# Editing a minibinder against a Slackia restriction endonuclease

The target is a restriction endonuclease from Slackia: MNDISIIAQGDGILGALSNGDERAPSVGMPFPTTIVLHEDIVVAGTTHIADLDRILENVEFPVQASFVRDPDNLHDKWAIKVMLGDRRIGFVPCDVNEVLARLMDGGKMITATVFEKEQLGRWTKLHMEVKLVD

The starting minibinder is: NEEEEGESLAELEEELEELEELLDEIKASLKNEAKWMSKFVKNNPGNIGSAEYKKTYARFMQSYEDILEAYREILREYERLKRRIERRRRQ

Modelled complex:
Amino acid sequence: MNDISIIAQGDGILGALSNGDERAPSVGMPFPTTIVLHEDIVVAGTTHIADLDRILENVEFPVQASFVRDPDNLHDKWAIKVMLGDRRIGFVPCDVNEVLARLMDGGKMITATVFEKEQLGRWTKLHMEVKLVD
Amino acid sequence: NEEEEGESLAELEEELEELEELLDEIKASLKNEAKWMSKFVKNNPGNIGSAEYKKTYARFMQSYEDILEAYREILREYERLKRRIERRRRQ
């Protein structure tokens, strides 16, 4: 009945990286490191995807998504497409995409897990966790 | 209420808080859509008036309206629940 989307927001690891938590990456270099950058952000621009219902028809959450840089995007040079397989389901939000885009342009691998879908009328609200794989 | 013997005042207040959080999330998404529209306008100044520009702008407007309608529906739910809680508190 009630959609309990208890999701920690804004608690990504980007603050820790900017605070110079360099000891952890240095100490952990022999081991693969996965760092959560955003625990819960909403995929932007889902309302622009005409066939989104078909794309999501048989998808069970959580599902892995990938990021593809769109540097020639006429609307936003920091654009990052959110892809489910070969189909775009939206973009990384404008307010957080520059840092992620710069990391990707620098060769870092960033992955996303779409973990929740809320249907609010014509708007499909998709929630994703964003991680840096080092 | 009929099927809601398990809905205490505390449960209703929790639902109200969840609706407030959802309203805030929808506002953030509206702000992001508006920001995206602003970037489109800034990045295409020489194309104002072209058919392609008008179509793209209309698409942004429709997307914004779709999210705004979601806001309106949740706001109506919020207001109904708030009034229900106020009535329960007076008893």

Every structure and binding outcome here comes from prediction, not measurement.

## Round 1

Problem. Does the binder edit E33D give a poorer predicted binder than the starting design?

Solution. Yes, a far poorer one. Binder E33, on helix 1, hydrogen-bonds to target H48, whereas the variant has no reliable pose. Aspartate keeps the charge but is one carbon shorter, so reach probably matters. The start remains the working design.

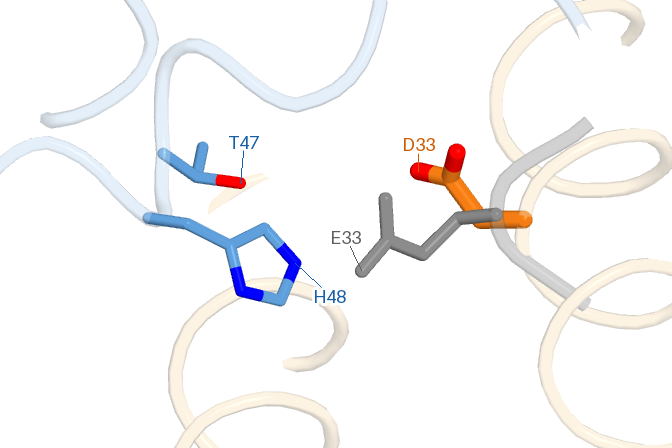
E33D overlaid on the earlier pose near target T47 and H48, with the old side chain gray, the new one orange and target residues blue. Dashes in these pictures mark polar contacts in a single prediction; the text follows the consensus of the predictions, so the two can differ.

## Round 2

Problem. Would passing over E25Q with S29T mean missing a better binder?

Solution. No, predicted binding falls sharply. On helix 1, binder E25 forms a salt bridge with target K125, and binder S29 rests against target W123. The variant cannot be placed with confidence. Either the lost charge or threonine's extra methyl could be responsible.

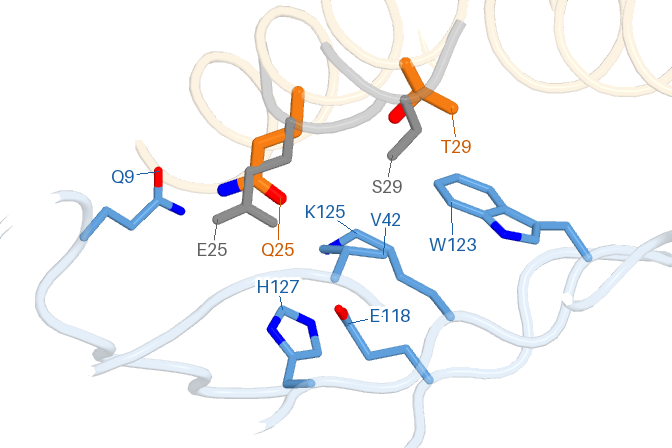
E25Q and S29T overlaid on the earlier pose near target E118, W123 and K125.

## Round 3

Problem. What is N32W likely to do to binding?

Solution. It is predicted to diminish it greatly. Binder N32, on helix 1, lies against target P93 and hydrogen-bonds to the backbone of target C94. Tryptophan yields no dependable pose, perhaps because its large ring cannot fit where the small amide does.

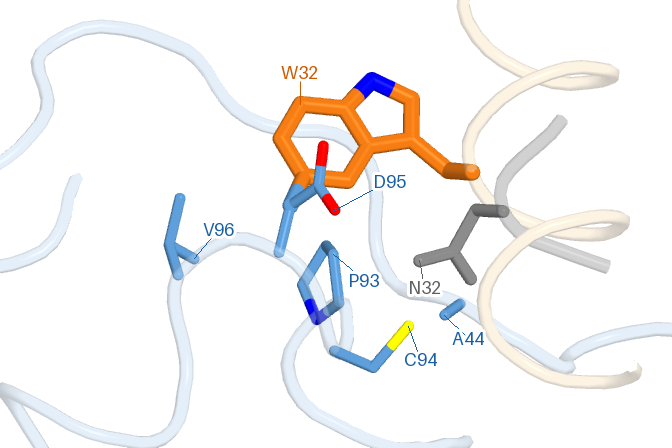
N32W beside target P93, C94 and D95.

## Round 4

Problem. With E33Q and R59W, does the binder become less sticky?

Solution. Yes, it is modelled as less sticky. Binder W59, on helix 2, packs against target H48, which the arginine only grazes, but binder Q33 loses the hydrogen bond to that histidine. This loss may outweigh the added packing and the new links from binder N32 and D66 to target D95 and R122, respectively.

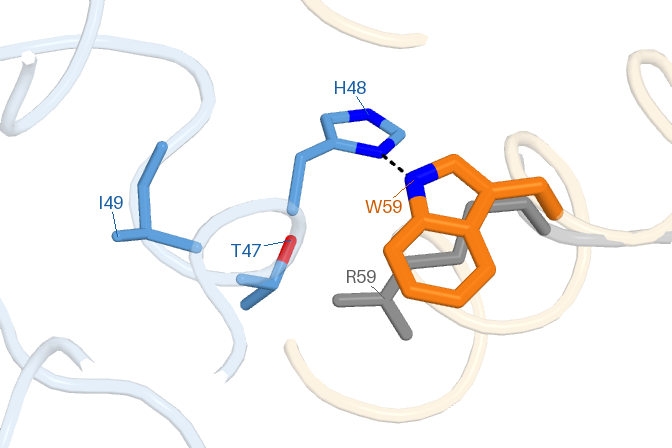
R59W beside target T47, H48 and I49.

## Round 5

Problem. Does I26F with E33Q bind less well than the working design?

Solution. Yes, far less well in the prediction. Binder I26, on helix 1, sits against target L120 and W123, and the variant has no trustworthy pose. Phenylalanine may crowd this hydrophobic patch, but the edit at binder E33 could also explain the drop.

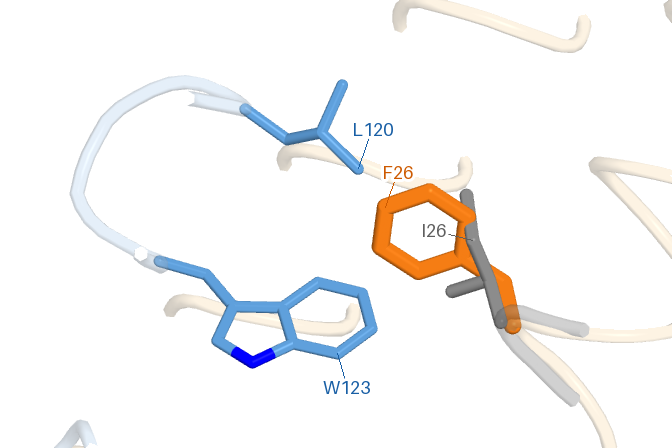
I26F overlaid on the earlier pose near target L120 and W123.

## Round 6

Problem. Does E33F with F40I raise, lower or preserve binding?

Solution. It greatly lowers predicted binding, leaving no convincing pose. Phenylalanine cannot supply binder E33's hydrogen bond to target H48, and isoleucine lacks the flat ring that binder F40, on helix 1, lays against target H75. Either loss may matter.

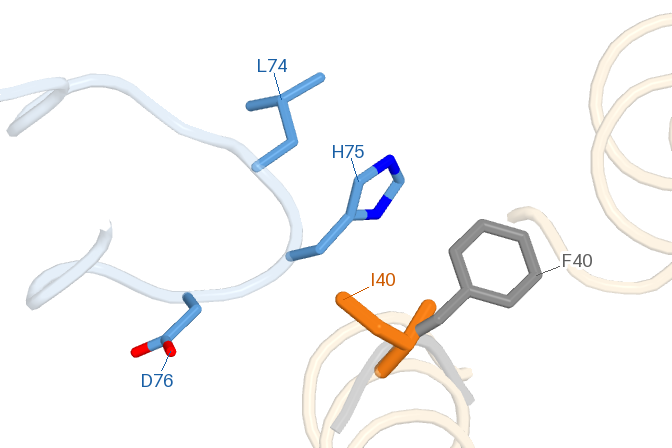
F40I overlaid on the earlier pose near target L74, H75 and D76.

## Round 7

Problem. Is the S63G variant a poorer binder than the working design?

Solution. No, it is predicted to be far better. Binder S63, on helix 2, hydrogen-bonds to target T47 and packs against target H48; glycine hardly meets either. Binder D66 gains a salt bridge to target R122, while binder N43 loses its bond to the target L74 backbone. Removing the side chain may let the helix settle more comfortably, even at the cost of hydrogen bonds. S63G enters the working design.

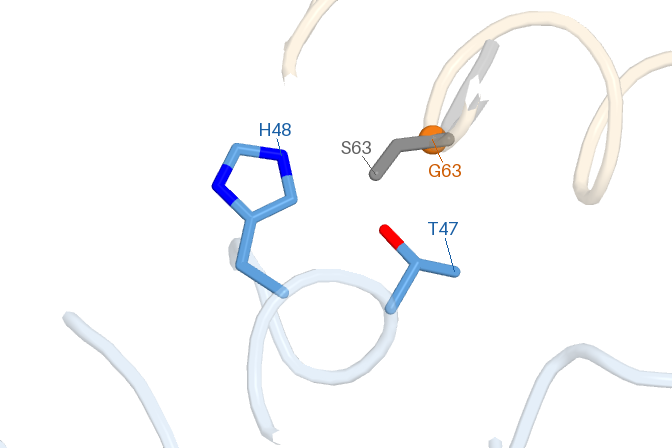
S63G beside target T47 and H48.

## Round 8

Problem. Would discarding I26V with E33D mean missing a better binder?

Solution. No, computed binding declines steeply. Binder V26 still meets target W123, but binder D33 loses the bond to target H48, and binder W36 trades target G45 for H75. This supports the idea that position 33 needs glutamate's length, though valine may contribute.

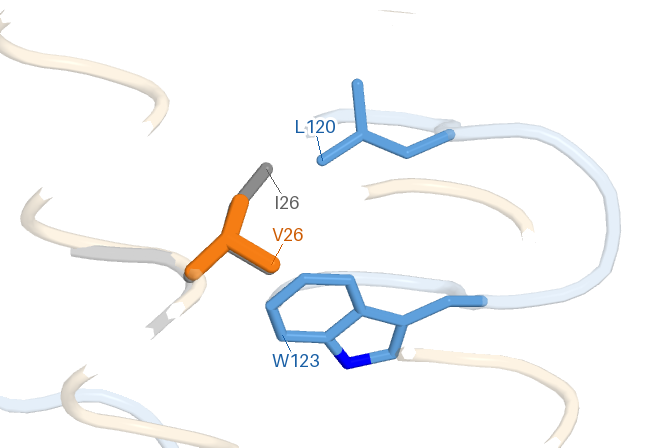
I26V beside target L120 and W123.

## Round 9

Problem. What are E33R and E73D likely to do to binding?

Solution. They are expected to diminish it greatly, and no reliable pose emerges. Binder E73, on helix 2, only skims target G121, so the likelier cause is the longer, oppositely charged arginine replacing the partner of target H48.

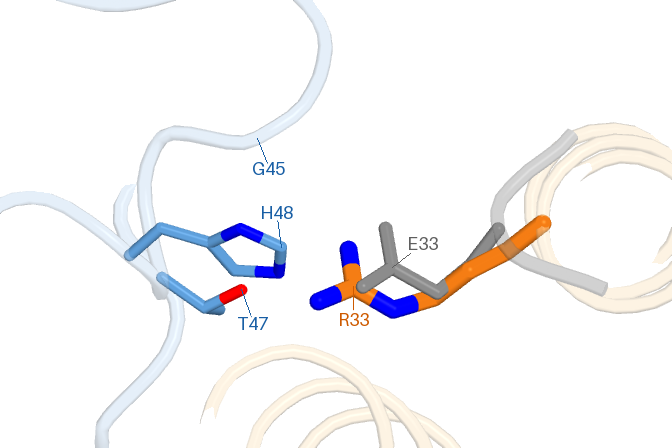
E33R overlaid on the earlier pose near target G45, T47 and H48.

## Round 10

Problem. Do K35Y and D66E make the binder less sticky?

Solution. Yes, according to the prediction. Binder position 35, on helix 1, still touches target C94, and binder position 66, on helix 2, keeps its salt bridge to target R122. The cost may lie elsewhere: binder K39 loses its salt bridge to target D76, and binder R59 its packing against target H48.

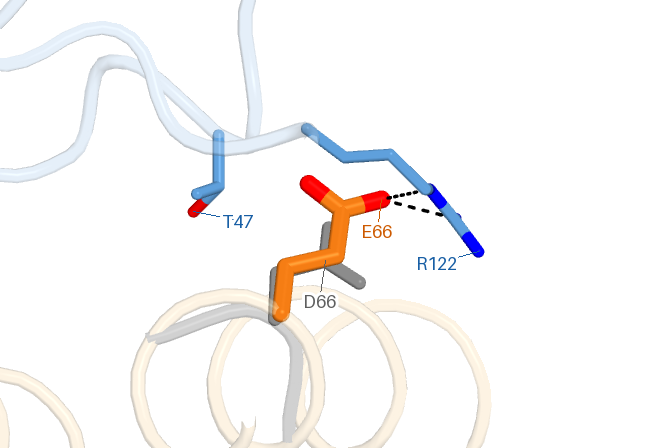
D66E beside target T47 and R122.

## Round 11

Problem. Does F40H with F60L bind less well than the working design?

Solution. Yes, it is computed to bind less well. Binder H40 adds a hydrogen bond to target H75. On helix 2, however, binder F60 spans target H48 and H75, whereas leucine reaches only H48, and binder R59 stops packing there. The new bond may not repay the lost packing.

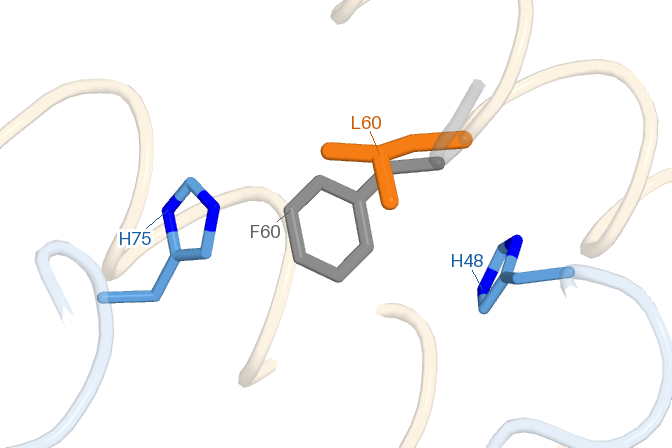
F60L beside target H48 and H75.

## Round 12

Problem. Does L22V raise, lower or preserve binding?

Solution. It lowers predicted binding. Binder L22, on helix 1, brushes target E118, L120 and K125, while the shorter valine makes no consistent contact. Binder R59 again stops packing against target H48. These small changes explain the result only partly.

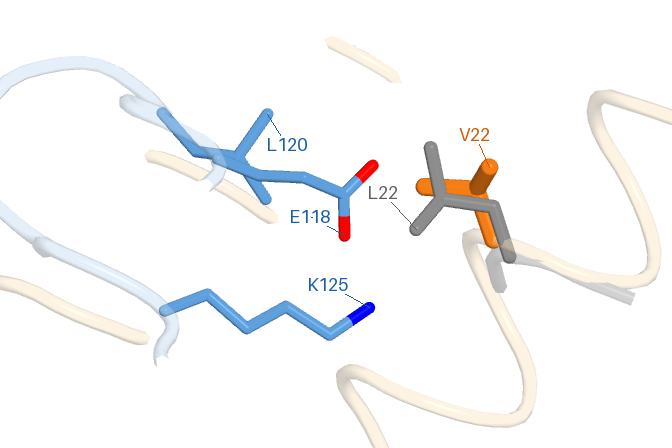
L22V beside target E118, L120 and K125.

## Round 13

Problem. Is F40Q with A70L a poorer binder than the working design?

Solution. Yes, it is predicted to be far poorer, with no credible pose. Binder A70, on helix 2, fits against target L120 and W123, where leucine may be too large. Glutamine also removes the aromatic ring facing target H75, so the blame cannot be assigned.

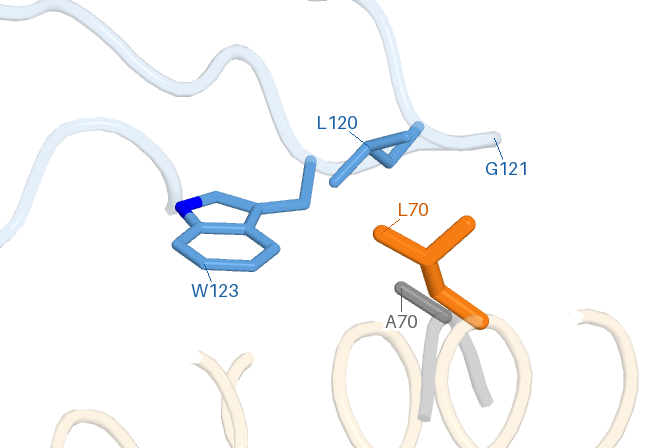
A70L overlaid on the earlier pose near target L120, G121 and W123.

## Round 14

Problem. Would skipping K35L with I67V mean missing a better binder?

Solution. No, modelled binding declines. Binder L35 retains contact with target C94, and binder V67, on helix 2, with target W123. Apart from binder R59 losing its packing against target H48, the contacts offer little explanation.

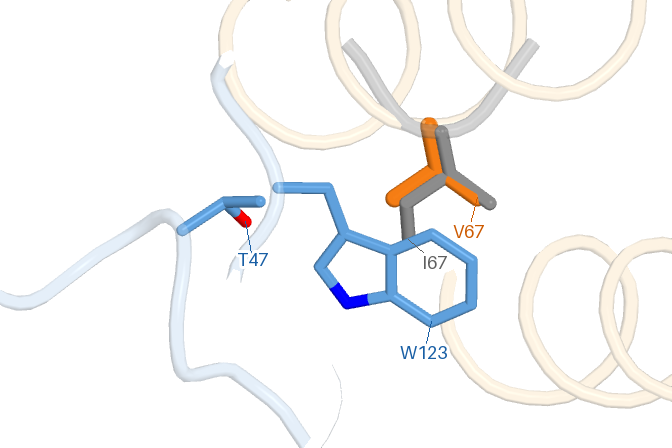
I67V beside target T47 and W123.

## Round 15

Problem. What are D66N and E73A likely to do to binding?

Solution. They are predicted to weaken it greatly. Binder N66 touches target T47 and R122 but, being neutral, loses the salt bridge, and binder A73 loses a faint contact with target G121. The pose shifts, and binder W36 leaves target G45. The missing salt bridge is a plausible cause, though it is not isolated.

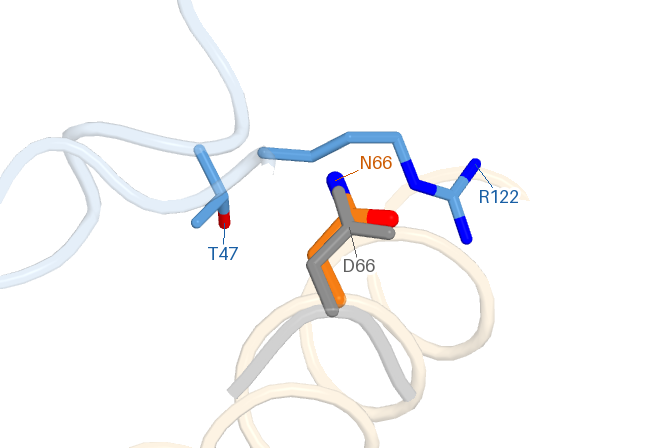
D66N beside target T47 and R122.

## Round 16

Problem. With L22V and D66F, does the binder become less sticky?

Solution. Yes, it is expected to be much less sticky, and its pose is uncertain. L22V alone costs less in round 12, suggesting added harm from replacing the acidic partner of target R122 with a bulky, uncharged ring.

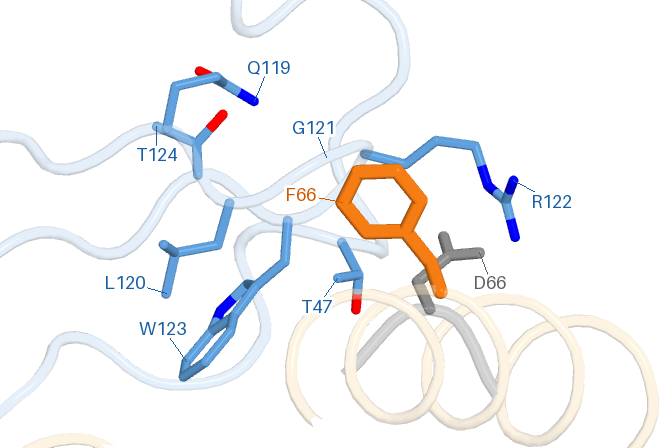
D66F overlaid on the earlier pose near target T47, R122 and W123.

## Round 17

Problem. Does E25D with I26A bind less well than the working design?

Solution. No, it is predicted to bind better. Binder D25 keeps the salt bridge to target K125, packs against it, and no longer sits close to the like-charged target E118. Binder A26 still meets target W123. Binder W36 and N43 gain contacts with target H75 and L74, while binder N32 and K39 lose packing against target P93 and D76. Less repulsion, less bulk or both may help. Both edits join the working design.

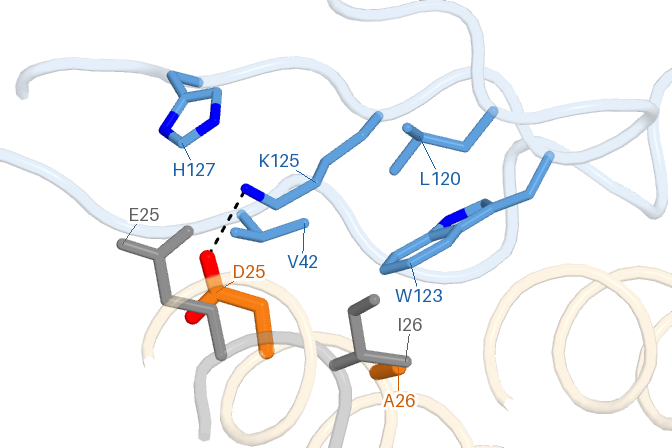
E25D and I26A beside target V42, L120, W123 and K125.

## Round 18

Problem. Does L22V with F60D raise, lower or preserve binding?

Solution. It raises predicted binding. Binder V22 now packs against target L120, and binder D60 exchanges packing against two target histidines for a hydrogen bond to target H75. Binder W36 also bonds to that histidine, leaving target A44 and G45 for N73. Since L22V alone hurts in round 12, the gain may come from F60D, or from valine suiting its newly shortened neighbors. Both edits are kept.

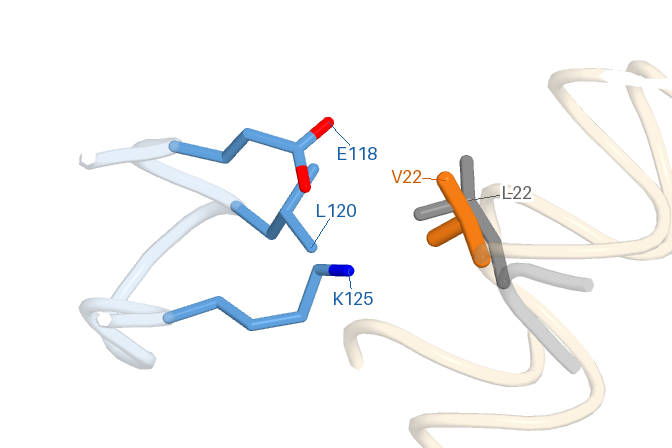
L22V beside target E118, L120 and K125.

## What this target wants from a binder

The best design overall carries L22V, E25D, I26A, F60D and S63G. It is predicted to bind far better than the start, with a confidently modelled interface.

Its sequence is: NEEEEGESLAELEEELEELEEVLDDAKASLKNEAKWMSKFVKNNPGNIGSAEYKKTYARDMQGYEDILEAYREILREYERLKRRIERRRRQ

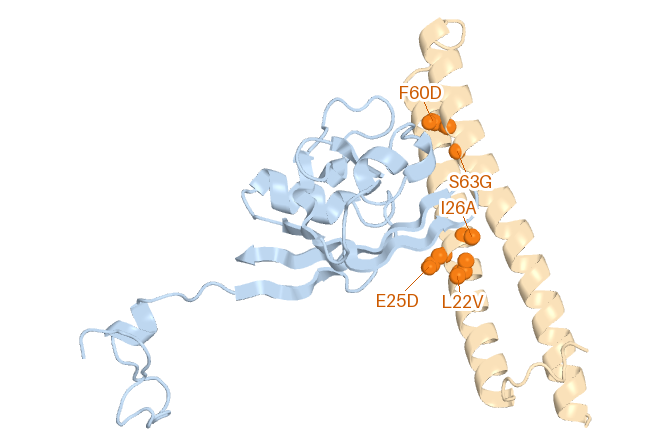
The whole final complex, with the target pale blue, the binder pale orange and side chains that differ from the start as orange spheres.

The predictions favor well-placed acidic side chains on the binder: glutamate at 33 for target H48 and the G45 backbone, and aspartates at 25, 60 and 66 for target K125, H75 and R122, respectively. They also favor glycine at binder position 63, the only gain traced to a single edit. Around target L120 and W123, the preferred design packs mostly small side chains, namely binder V22, A26, S29 and A70, together with I67.

Along the target's loops, it retains aromatic binder residues W36 and F40 against target H75, binder amides N32, N43 and N44 for hydrogen bonds to the target backbone, and binder K39 for target D76.

The predictions disfavor replacing binder E33, neutralizing binder position 25 or 66, and adding bulk at binder position 26, 32 or 70. Among these warnings, only E33D and N32W are tested alone; the rest are inferred from paired edits.